Interviewer: The target is the small heat shock protein domain of pea mitochondrial heat shock 22 kDa protein: VLSAASRRGWDARETEDALFLRLDMPGLGKEDVKISVEQNTLTIKGEEGAKESEEKEKSGRRFSSRIDLPEKLYKIDVIKAEMKNGVLKVTVPKMKEEERNNVINVKVD

The starting binder is a nanobody: QLQLVESGGGLVQAGGSMRLSCAASRNILYVLVGWHRQAPGKQRELVAKILQSLEDYADSVKGRFTISRDNTKNTVYLQMNSLKVEDTAVYYCAASDFFDTGPYWGQGTQVTVSS

Where do they meet?

Designer: Mainly along target strands around W10 and I67, and the loop carrying P70 and L73. Numbering runs sequentially along each chain, with no antibody scheme. The binder's L32 and several CDR2 residues surround target W10, and its K49 forms a salt bridge with target D11. Binder Y30, in CDR1, covers target D68 to P70, while F98 and F99 in CDR3 share target L19, P70 and L73. All structures and outcomes here come from computational prediction, not laboratory measurement.

Interviewer: What does the first step, Y30I+I50K+Q52I, do?

Designer: It is expected to reduce affinity, so the start remains the baseline. Binder Y30 and Q52 originally flank target D68, with Q52 hydrogen bonding to its backbone, which an isoleucine side chain cannot do. The variant has no reliable placement, so the cause is uncertain.

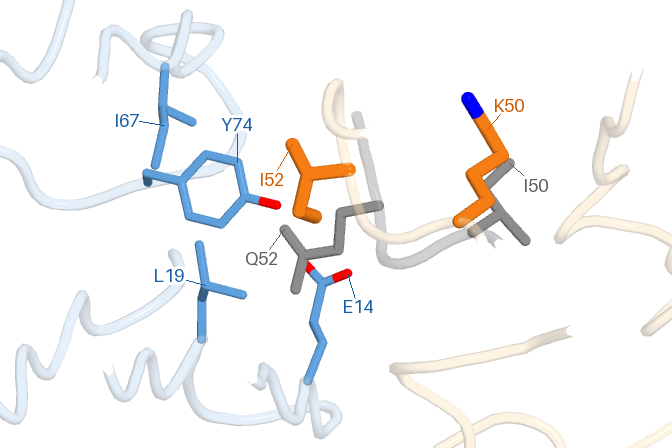
Q52I and I50K with target E14, L19, I67 and Y74, the old binder overlaid on the new pose, with old side chains gray, new ones orange and target residues blue. The close-ups each come from a single predicted structure, whose polar contacts are dashed; the text counts only contacts that most of the models share.

Interviewer: How about S96H+F99R?

Designer: Predicted binding is improved, and this becomes the baseline. Arginine lies against target P70 and L73 as phenylalanine did, plausibly using its long aliphatic stem. Binder position 96 makes no lasting contact either way, so the contacts don't explain the gain.

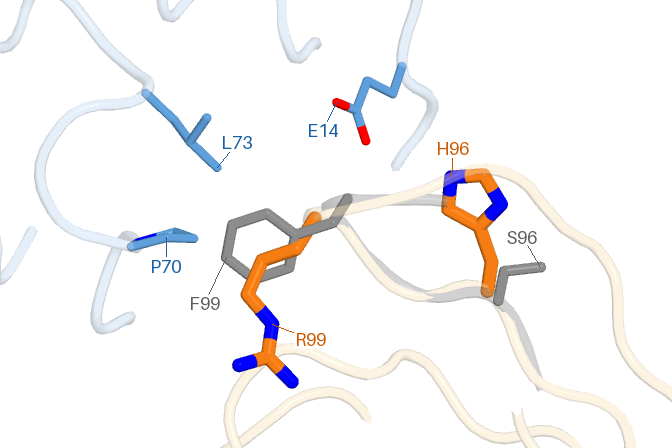
F99R and S96H with target E14, P70 and L73.

Interviewer: And L32V+F98L+T101D?

Designer: Predicted affinity is about the same, and the baseline stays. Valine still meets target W10, leucine keeps target L19 but loses P70, and aspartate finds no partner. Binder E55 and Y57 also reach target S6. The smaller hydrophobic residues seem tolerated.

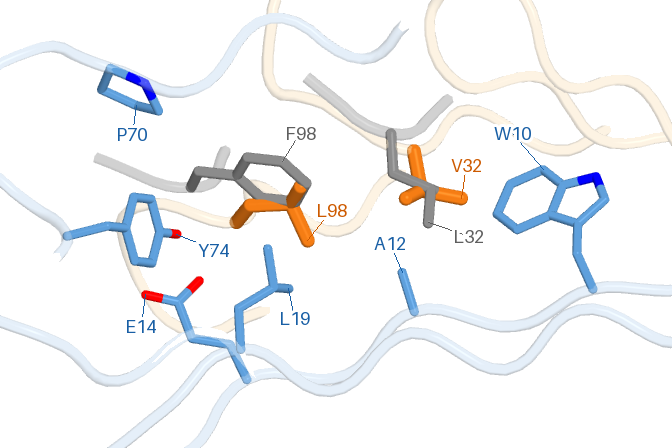
F98L and L32V with target W10, L19 and P70.

Interviewer: What happens with H96Y+F98H?

Designer: Predicted affinity is far lower, and both changes are dropped. A more polar histidine may poorly replace the phenyl ring resting on target L19 and P70. However, the complex can't be modelled with confidence, and H96Y could also contribute.

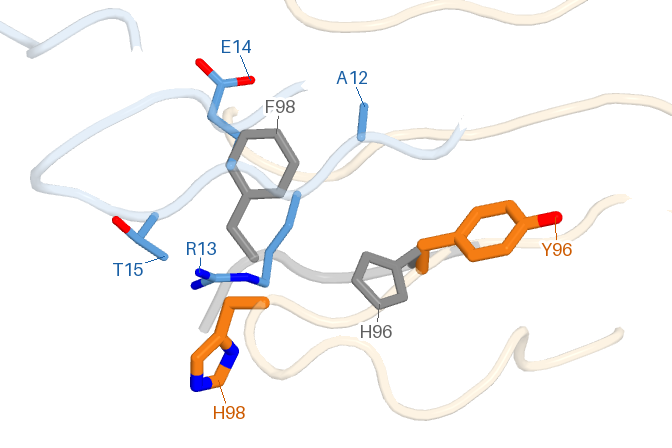
F98H and H96Y with target A12 to T15, the old binder overlaid on the new pose.

Interviewer: What about L32V+F98N?

Designer: That variant is predicted to bind more weakly and is set aside. Valine touches target W10 and A12, but asparagine sits by target E14 instead of L19 and P70. The binder shifts, breaking its K49 salt bridge. Since L32V was tolerated alongside leucine, lost hydrophobicity at 98 is the likelier cause.

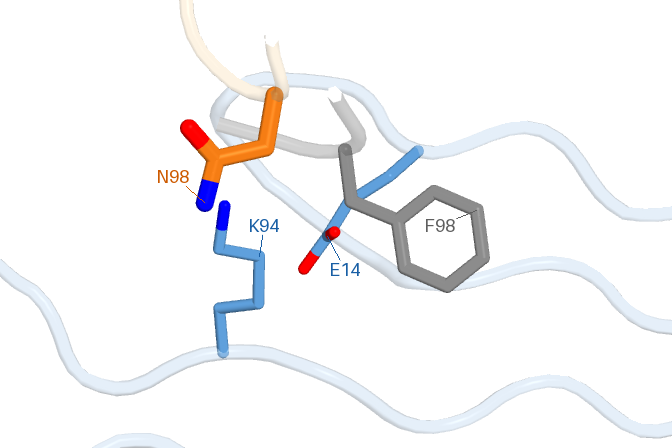
F98N with target E14 and K94, the old binder overlaid on the new pose.

Interviewer: How does Y30V+I50V fare?

Designer: It is predicted to diminish binding, so the baseline holds. Valine may be too short to span target D68, L69 and P70 as tyrosine does, while binder I50 only grazed target W10. With paired changes and no dependable pose, that remains an inference.

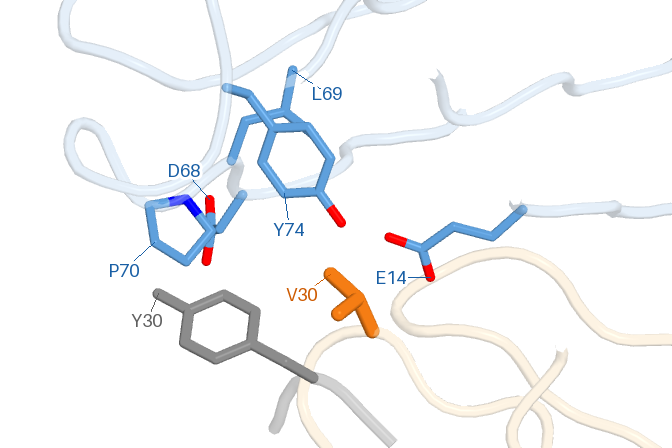
Y30V with target D68, L69 and P70.

Interviewer: And L32V+F98L on their own?

Designer: Predicted binding is essentially unchanged, and neither is kept. Valine stays on target W10, but the binder moves: leucine lies along target A12 to E14, with a main-chain hydrogen bond to E14. Binder Y30 trades target D68 and L69 for Y74, so gains may offset losses.

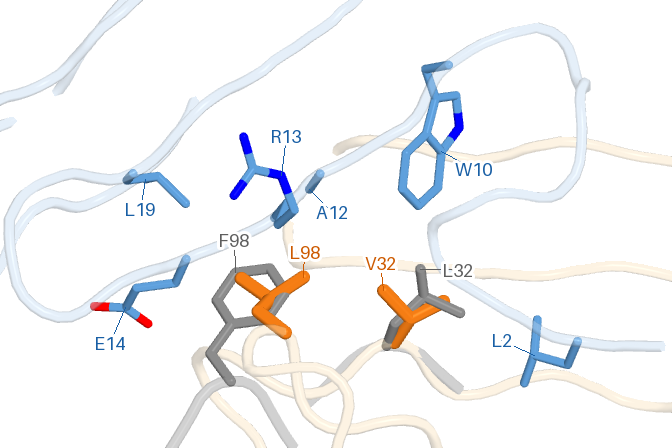
F98L and L32V with target W10, A12, R13 and E14, the old binder overlaid on the new pose.

Interviewer: What does D97N+F98L give?

Designer: Lower predicted affinity, so the baseline stands. Leucine again moves to target A12 and E14, and position 97 loses its faint touch on E14. Unlike in the previous step, the shift also costs binder K49 its salt bridge, which may matter.

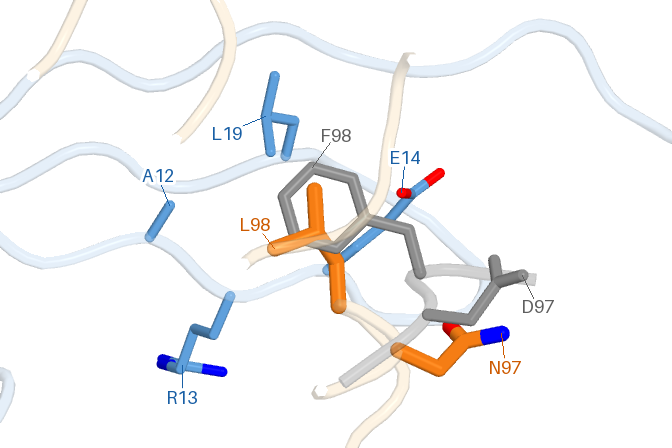
F98L and D97N with target A12, E14 and L19, the old binder overlaid on the new pose.

Interviewer: And L51F+D97N?

Designer: Predicted affinity hardly moves, and the pair isn't adopted. Where leucine met only target W10, phenylalanine also reaches A12, L19, L21 and I67, and asparagine meets target R13 and E14. But in the altered pose, binder F98 leaves target L19 and the K49 salt bridge opens, perhaps cancelling the extra packing.

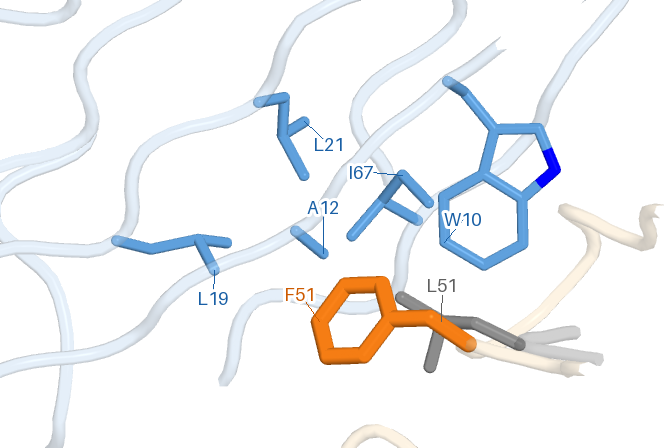
L51F with target W10, A12, L19, L21 and I67.

Interviewer: What comes of R99F+G102E?

Designer: Predicted binding is slightly reduced, so R99 and G102 stay. Phenylalanine covers the same target P70 and L73, and glutamate has no stable partner. Other binder residues gain contacts with target L2 and S3. None of this explains the dip.

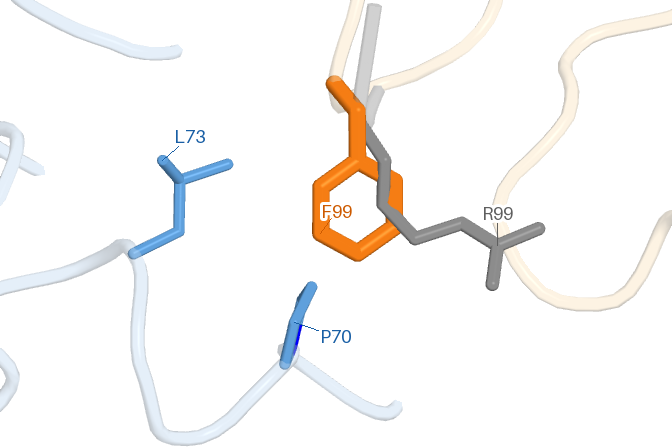
R99F with target P70 and L73.

Interviewer: How about L29Y+S53H?

Designer: This pair is expected to enhance affinity and joins the baseline. Leucine scarcely reached target D68, whereas tyrosine rests against it and hydrogen bonds to it. Histidine keeps serine's bond to the target R66 backbone and adds packing with S65 and R66. Binder F98 also gains target Y74. Longer polar aromatics seem to suit this strand, though neither change is isolated.

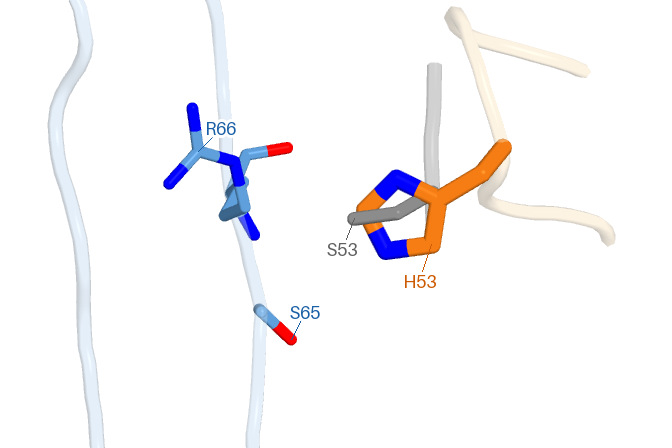
S53H with target S65 and R66.

Interviewer: What follows from R99L+G102N?

Designer: The design is predicted to bind more weakly, and both are discarded. Position 99 leaves target P70 and L73 for T15 and E16, while asparagine makes no lasting contact. Binder D56 gains a salt bridge with target R8, but K49 loses its own with target D11 and approaches that arginine, a probable repulsion.

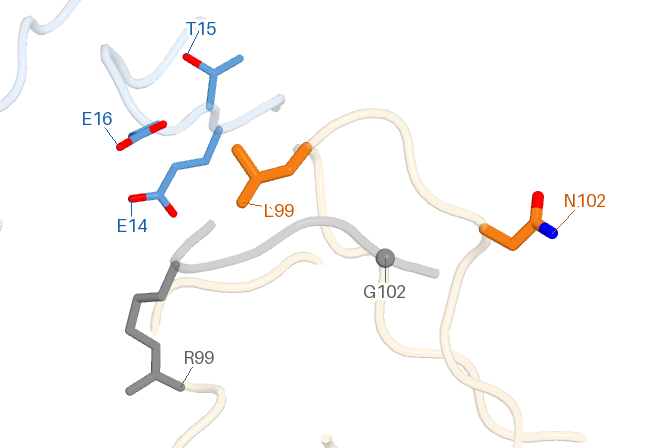
R99L and G102N with target E14, T15 and E16, the old binder overlaid on the new pose.

Interviewer: And L32Y+H53S+T101D?

Designer: Predicted affinity is lower, leaving the baseline as it is. Tyrosine adds a hydrogen bond to target D11, but serine gives up the packing with target S65 and R66, and aspartate has no partner. Binder F98 loses target Y74, and binder K49 nears the like-charged target R22. These costs may outweigh the new bond.

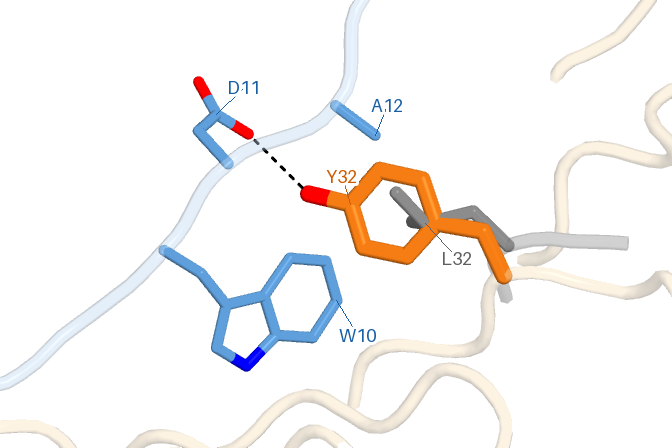
L32Y with target W10, D11 and A12.

Interviewer: What about E55T+G102K+P103T?

Designer: It is predicted to boost binding slightly and is carried forward. Threonine keeps the hydrogen bond to target W10, which uses the binder's backbone and so needs no glutamate. Neither K102 nor T103 holds a contact. Binder F98 gains target E14 and a backbone bond to K94, while binder H53 lets go of target S65 and R66. The source of the small gain is unclear.

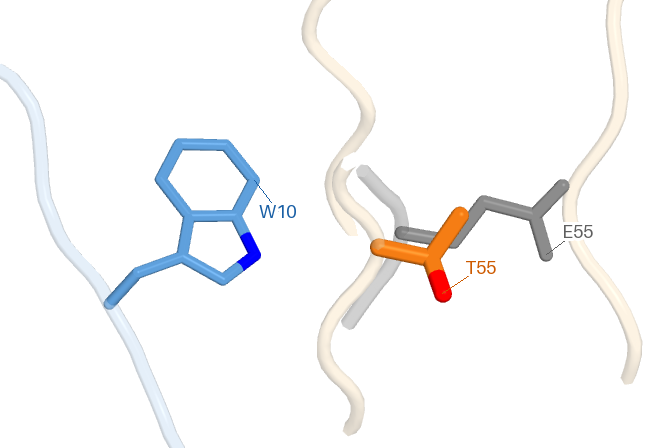
E55T with target W10.

Interviewer: Which design comes out best overall?

Designer: The one carrying L29Y+S53H+E55T+S96H+F99R+G102K+P103T. It is predicted to bind far more tightly than the start, with moderate confidence in the modelled interface. Its sequence is: QLQLVESGGGLVQAGGSMRLSCAASRNIYYVLVGWHRQAPGKQRELVAKILQHLTDYADSVKGRFTISRDNTKNTVYLQMNSLKVEDTAVYYCAAHDFRDTKTYWGQGTQVTVSS

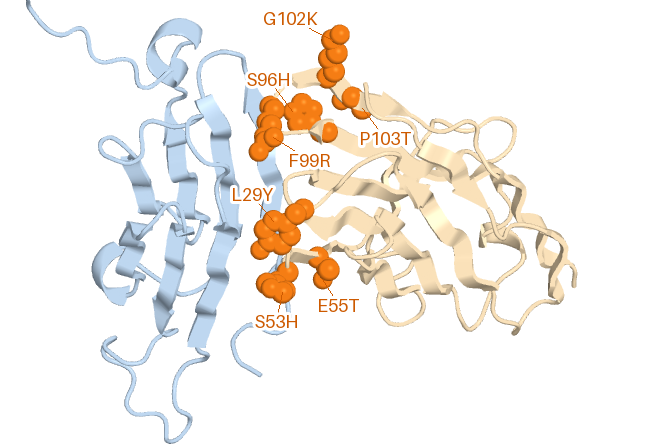
The final complex, with the target pale blue, the binder pale orange and side chains that differ from the start as orange spheres.

Interviewer: So what does this target want from a binder?

Designer: The predictions favor enclosing target W10 with binder L32, K49, L51, L54 and D56, supported by a backbone bond from position 55 and the lysine's pairing with target D11. Along target I67 to P70, they favor side chains that can pack and hydrogen bond: tyrosines at binder 29 and 30, and glutamine at 52. In CDR3, they favor a hydrophobic residue at 98, with phenylalanine against target L19, and arginine at 99 beside target L73.

They disfavor variants with a polar residue at 98 or a small branched one at 30, and poses that bring binder K49 near a target arginine. Because the changes come in groups, these single-position preferences remain inferences.